Q: The target is a peptidylprolyl isomerase from Clupeocephala, and the starting design is an 85-residue minibinder.

Target: MGVEIETITPGDGRTFPKKGQTCVVHYVGSLTDGRKFDSSRDRDKPFRFKIGKQEVIRGWEEGVVQMSVGQRAKLTCSPDYAYGNKGHPGIIPPNATLIFDVELLGLE

Starting design: SLIARFRELRRQKGLNAFLLAILQQLLEALEAKKNLSSAEAAKIKMLRSLIRTTTEAIRRLKRLIEEAEEEWDRRFGGQGRIEDQ

Co-folded model of the target and the binder:
């Protein structure tokens, strides 16, 4: 329940995001059936957001803060940590578990 | 409670902010295509509408969050910031 983190590539193990810092990531978001709904890698442009400022879903707020710089991890976000039982029609189905392959490239 | 309302408003802002980022990226990808089908053109129109309404929702949520912060400060300001509760 919540967000599950599975390390694909370890980070430095010491440099973690702090509230208000900008996280620079690459990510691929998919549904449990494998359907990709978004990817910064396809655009070859890292995504930037301020951690702890509600710029992303709860699964990312709680998951990315646990990642160190250089880490690549699979974040499995339960619906409660994503878009819930309503989802968003046309984009995110109801009760969707979202899977993100996230690489923390750096902090700014 | 005021704390519960503040937390729910922030949760809703995060949902909308992340959705907006996804919508903008999807629109950008479609607009980069040289030849669009009629279905793709309709999807662009849908994405623009969703971006507009999502942006408005975020703006509204920001105002409500500020109001909750101000109310907390008026009533409980000696106890620190609401976000630290």

How does the binder sit?

A: Its first helix lies against the target. Binder Phe18 fills a hydrophobic pocket, with Leu15 and Leu19 beside target Tyr83 and Ile22 against target Phe37 and Asp38. Every structure and outcome here is a computed prediction, unconfirmed by experiment.

Q: Binder Phe18 touches target Phe47, Val56, Ile57, Trp60 and Phe100. Is the F18E mutant predicted to be a poorer binder than the start?

A: Yes, far poorer, with no reliable placement on the target. Burying a negative charge among those nonpolar side chains is probably too costly.

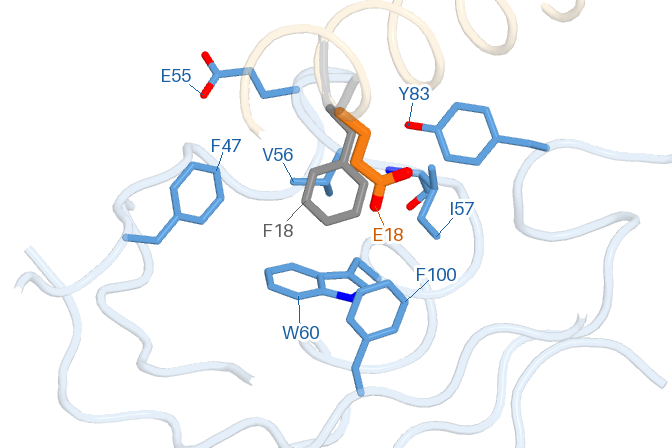
F18E laid onto the earlier pose, with the old side chain gray, the new one orange, and target residues including Phe47, Trp60 and Phe100 blue. In every panel, a dashed line is a polar contact in that particular model; the text follows the consensus of the predictions, so the two can differ.

Q: Binder Ile22 rests on target Phe37 and Asp38. Would I22N strengthen the grip?

A: No, the predicted grip weakens greatly, and the binding arrangement becomes uncertain. Asparagine is similar in size but polar, so it likely makes a poor replacement for hydrophobic packing against this strand.

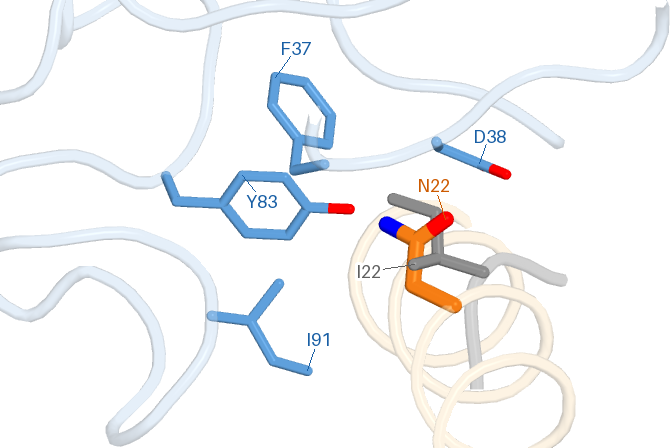
I22N beside target Phe37, Asp38, Tyr83 and Ile91.

Q: F18M replaces the binder's pocket-filling ring with a flexible chain. Would dropping it mean missing a better binder?

A: No, it is predicted to bind about the same, so the start remains the current lead. Met18 loses target Phe47 but reaches Val56, Ile57, Trp60 and Phe100, suggesting that a long nonpolar chain can stand in for the ring.

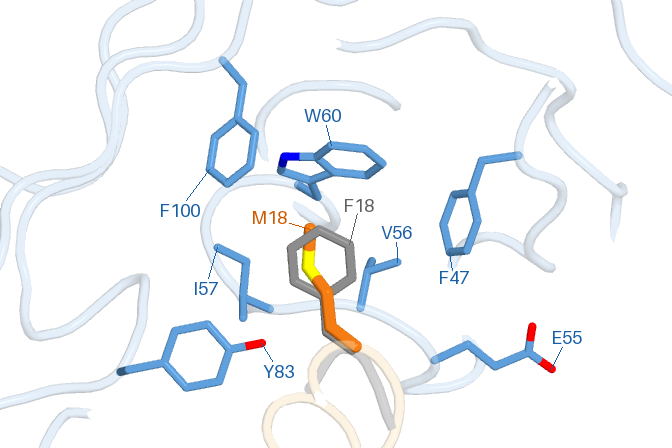
F18M among target Phe47, Val56, Trp60 and Phe100.

Q: Binder Arg10 touches target Gln54 and lies near the like-charged Lys19. If R10H/F18Y went in, changing the pocket residue too, would the complex be more or less stable?

A: Much less stable, by prediction, and no dependable pose emerges. This pair alone cannot show which substitution is responsible.

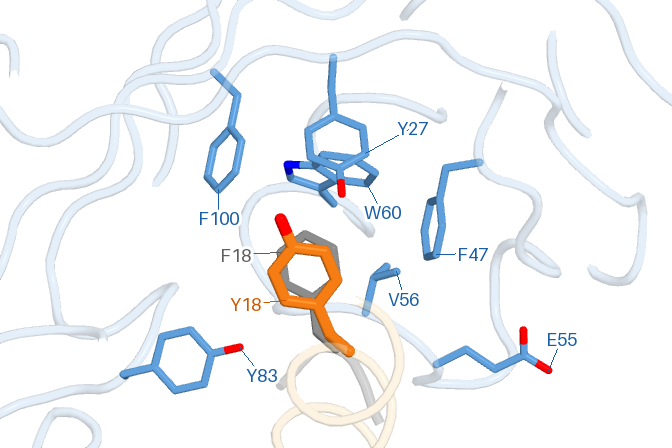
F18Y, from the double mutant, with target Tyr27, Phe47, Trp60 and Phe100.

Q: Does F18Y alone, adding a hydroxyl to the ring that meets target Trp60 and Phe100, make this a better binder?

A: No, a far worse one in the prediction, with no settled pose, so it suffices without R10H. The pocket probably lacks room or a hydrogen-bond partner for the hydroxyl.

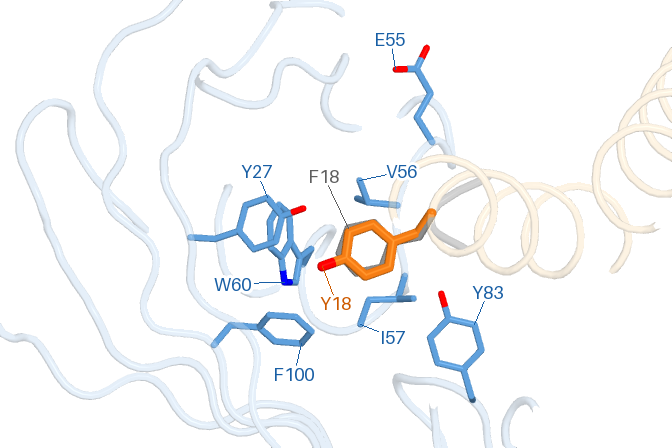
F18Y with target Tyr27, Val56, Trp60 and Phe100.

Q: Consider G14L/L50E. Binder Gly14 grazes target Gln54 through Ile57, and Leu50, on the second helix, just brushes target His88. Does the pair raise, lower or preserve binding?

A: It lowers predicted binding sharply, leaving the placement unclear. Leucine may crowd the target loop where glycine allows a close approach, though the new charge could also contribute.

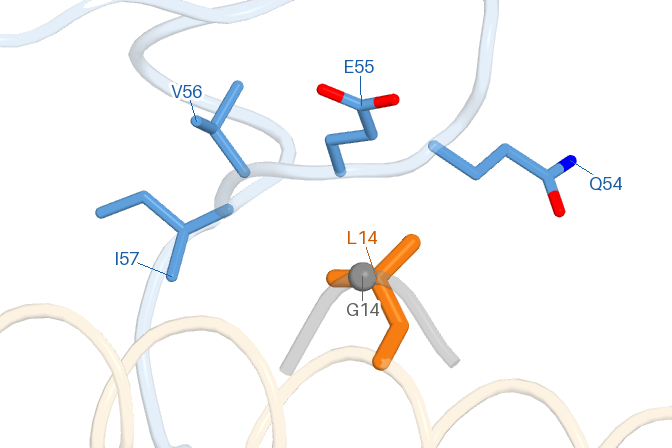
G14L beside target Gln54, Glu55, Val56 and Ile57.

Q: F18V shortens the binder side chain that spans the pocket from target Phe47 to Phe100. Is this mutant a poorer binder than the current lead?

A: Yes, it is predicted to be much poorer, with no convincing fit. Valine is hydrophobic but probably too short, and its branching is less suited to a helix.

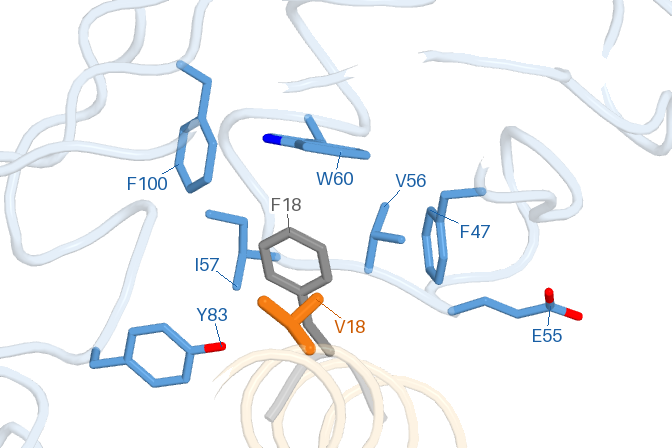
F18V among target Phe47, Val56, Trp60 and Phe100.

Q: Binder Leu15 lies against target Ile57 and Tyr83, and its backbone hydrogen-bonds to Tyr83. Would L15Q strengthen the grip?

A: Yes, it greatly strengthens predicted binding, and this mutant becomes the current lead. Gln15 gives up Ile57, keeps both Tyr83 interactions and adds a hydrogen bond to the backbone of target Ala82. That bond likely helps fasten the helix to this loop.

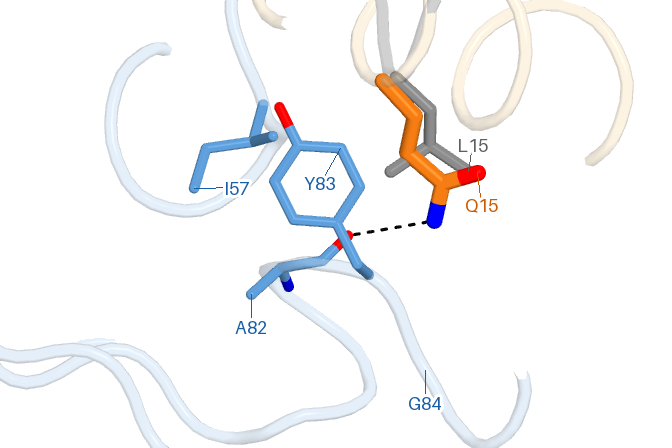
L15Q with target Ile57, Ala82, Tyr83 and Gly84.

Q: Q15W/A17R replaces that glutamine and binder Ala17, which touches target Glu55. Would dropping it mean missing a better binder?

A: No, predicted binding declines steeply, and no trustworthy pose remains. Losing the Ala82 bond or crowding from either larger side chain could explain it, but the effects are not separated.

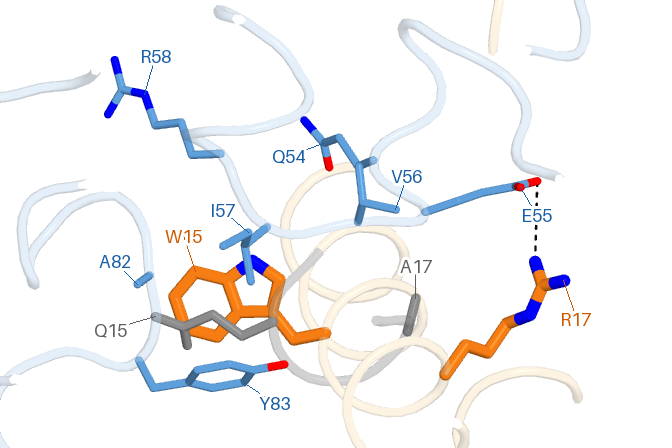
Q15W/A17R near target Glu55, Arg58, Ala82 and Tyr83.

Q: If Q15V went into the binder, removing the amide that bonds to target Ala82, would the complex be more or less stable?

A: Less stable, as modelled. Val15 still touches target Tyr83, but both hydrogen bonds are gone, which probably outweighs new packing between binder Leu50 and target His88.

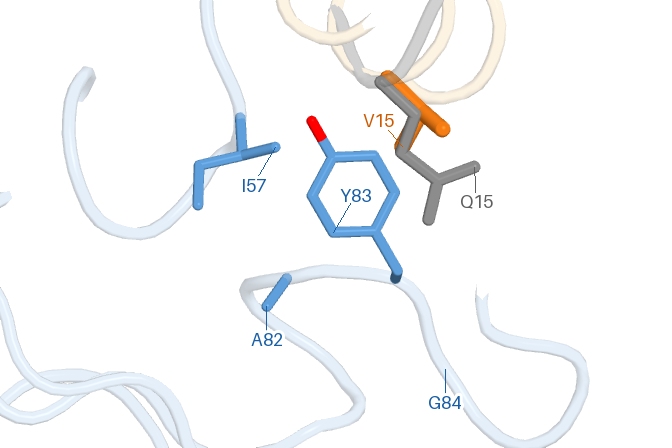
Q15V with target Ile57, Ala82, Tyr83 and Gly84.

Q: Binder Gln15 holds target Ala82 and Tyr83, while binder Glu28 forms a salt bridge with target Lys45. Does Q15F/E28W make this a better binder?

A: No, the prediction is far worse, without a reliable arrangement. Both substitutions trade polar partners for bulky rings, and either could be at fault.

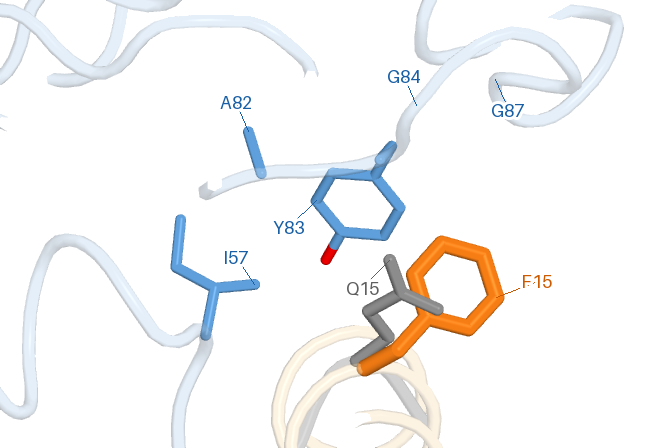
Q15F near target Ile57, Ala82, Tyr83 and Gly87.

Q: Consider L50Y, where the binder's leucine only skims target His88. Does it raise, lower or preserve binding?

A: It roughly preserves predicted binding and is not carried forward. Tyr50 hydrogen-bonds to the backbone of target Pro89 and leans on Ile91. The contacts do not explain why this brings no gain.

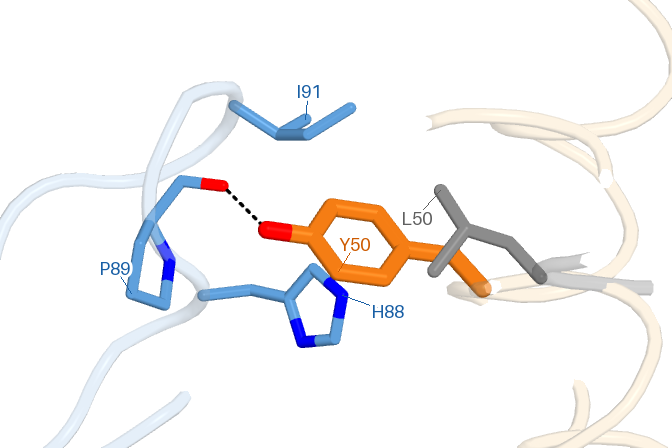
L50Y beside target His88, Pro89 and Ile91.

Q: In the current lead, Phe18 fills the pocket and shares a backbone hydrogen bond with target Glu55. Is the F18L mutant a poorer binder?

A: Yes, it is predicted to be poorer. Leu18 keeps that bond and touches target Phe47, Val56, Ile57 and Trp60, but misses Phe100. Methionine reaches Phe100, so depth seems to matter.

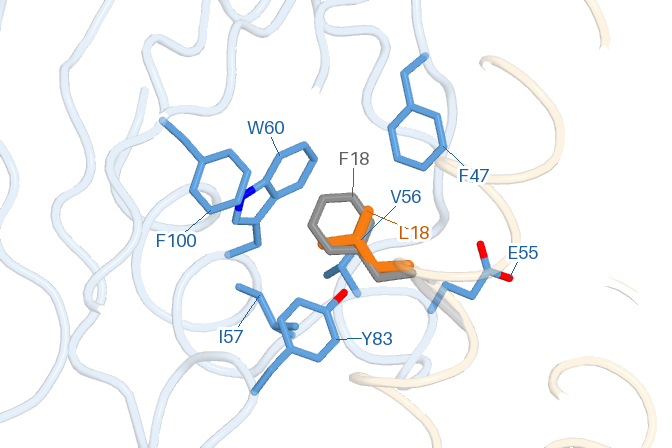
F18L among target Phe47, Glu55, Trp60 and Phe100.

Q: Binder Leu19 touches target Tyr83 and His88, with a backbone bond to Tyr83, while binder Leu26 hardly reaches target Asp38. Would L19A/L26H strengthen the grip?

A: Yes, modelled binding strengthens, and both join L15Q in the current lead. Ala19 keeps those contacts, and His26 hydrogen-bonds to Asp38. On the second helix, Leu50 now meets target Pro89 and Thr54 hydrogen-bonds to target His88. The polar pairing may help, as may a closer approach allowed by alanine, but neither substitution can be credited alone.

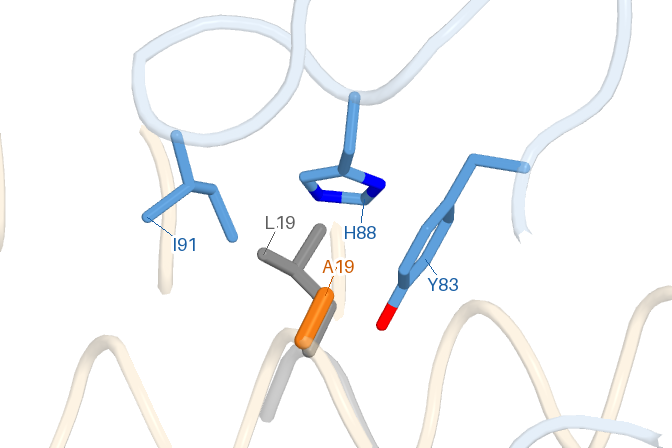
L19A beside target Tyr83, His88 and Ile91.

Q: Glu83, in a binder loop, forms a salt bridge with target Lys19. Would dropping E83V mean missing a better binder?

A: No, expected binding is about the same, and Glu83 stays. Val83 makes no lasting target contact, suggesting that the salt bridge contributes little.

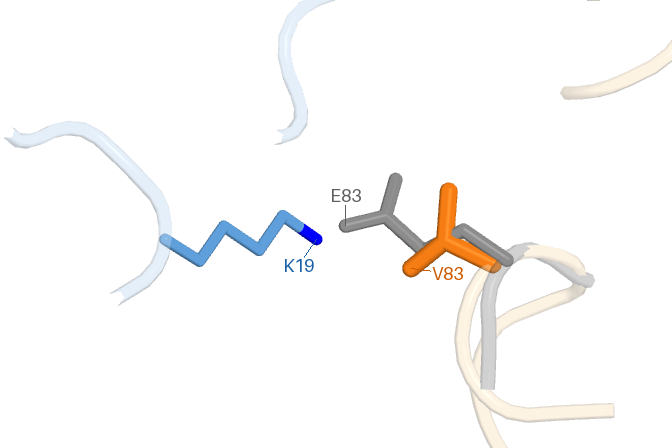
E83V with target Lys19.

Q: Binder Ile22 now rests on target Asp38. If I22K went in, would the complex be more or less stable?

A: Far less stable, by prediction. Lys22 touches target Tyr27, Asp38 and Phe47 and hydrogen-bonds to Tyr83, but binder Gln15 loses its bond to Tyr83, and His26 its bond to Asp38. A partly buried charge probably disturbs the surrounding fit.

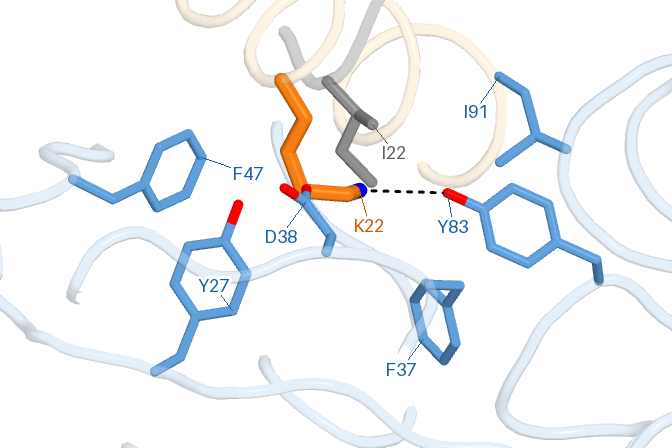
I22K among target Tyr27, Asp38, Phe47 and Tyr83.

Q: Does F18A, removing the binder ring that reaches target Trp60 and Phe100, make this a better binder?

A: No, a much worse one as computed. Ala18 touches only target Val56 and Tyr83, and those same bonds from binder Gln15 and His26 disappear. Emptying the pocket seems to unsettle its neighbours too.

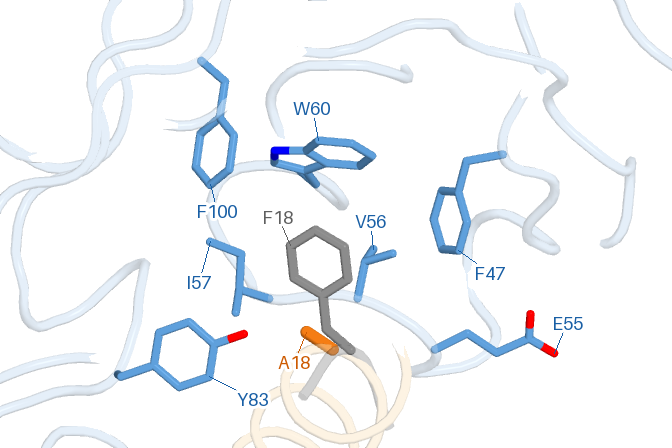
F18A among target Val56, Trp60, Tyr83 and Phe100.

Q: Consider F18L again, now alongside Ala19 and His26, where binder Phe18 still spans the pocket. Does it raise, lower or preserve binding?

A: It lowers predicted binding. Leu18 misses both target Trp60 and Phe100, although binder Ile22 regains target Phe37. Insufficient reach is again the likely cause.

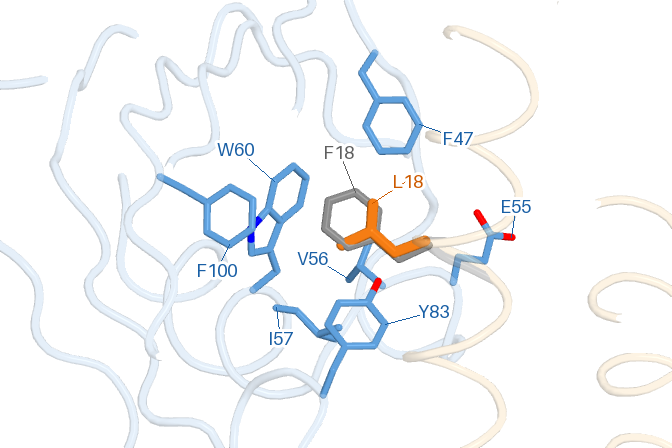
F18L with target Phe47, Ile57, Trp60 and Phe100.

Q: Binder Ala21 sits against target Phe47. Is the A21Y mutant a poorer binder than the current lead?

A: No, it is predicted to be better and becomes the current lead. Tyr21 still meets Phe47, probably with a broader aromatic surface. Binder Gln25 also switches its hydrogen bond from target Arg43 to Lys45.

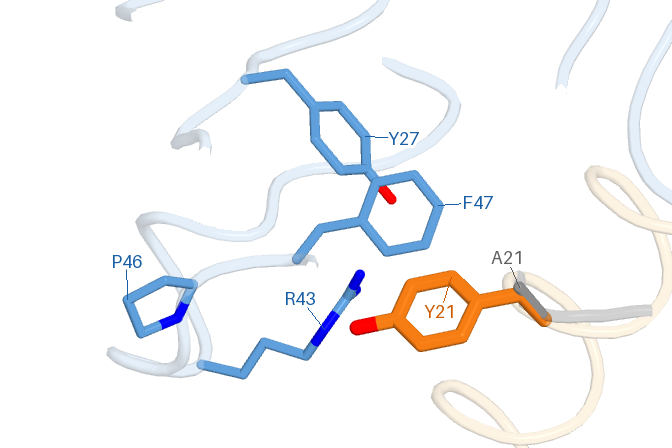
A21Y near target Tyr27, Arg43, Pro46 and Phe47.

Q: Which design comes out best overall?

A: The L15Q/L19A/A21Y/L26H mutant, which has a confidently modelled interface and is predicted to bind far better than the start.

Its sequence: SLIARFRELRRQKGQNAFALYILQQHLEALEAKKNLSSAEAAKIKMLRSLIRTTTEAIRRLKRLIEEAEEEWDRRFGGQGRIEDQ

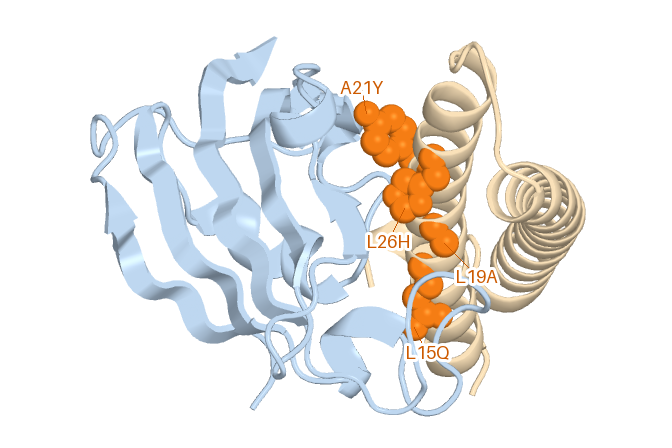
The whole final complex, target pale blue and binder pale orange, with the L15Q/L19A/A21Y/L26H side chains as orange spheres.

Q: What does this target want from a binder?

A: The predictions favor a helix with a deep hydrophobic anchor and hydrogen bonds around it. Binder position 18 needs a nonpolar side chain that reaches target Trp60 and Phe100: phenylalanine, or methionine, which matches it in the starting design. Leucine falls short, and alanine, valine, glutamate and tyrosine fare far worse. Position 22 favors isoleucine over polar asparagine or charged lysine.

Around that core, they favor glutamine at binder position 15 for the target's Ala82 and Tyr83 loop, tyrosine at 21 against target Phe47, and alanine at 19 together with histidine at 26, which bonds to target Asp38. Bulky replacements at 14, 15, 17 and 28 and a charge at 50 warrant caution, though that evidence comes only from double mutants. Tyrosine's extra contacts at 50 and the salt bridge from binder Glu83 make little predicted difference.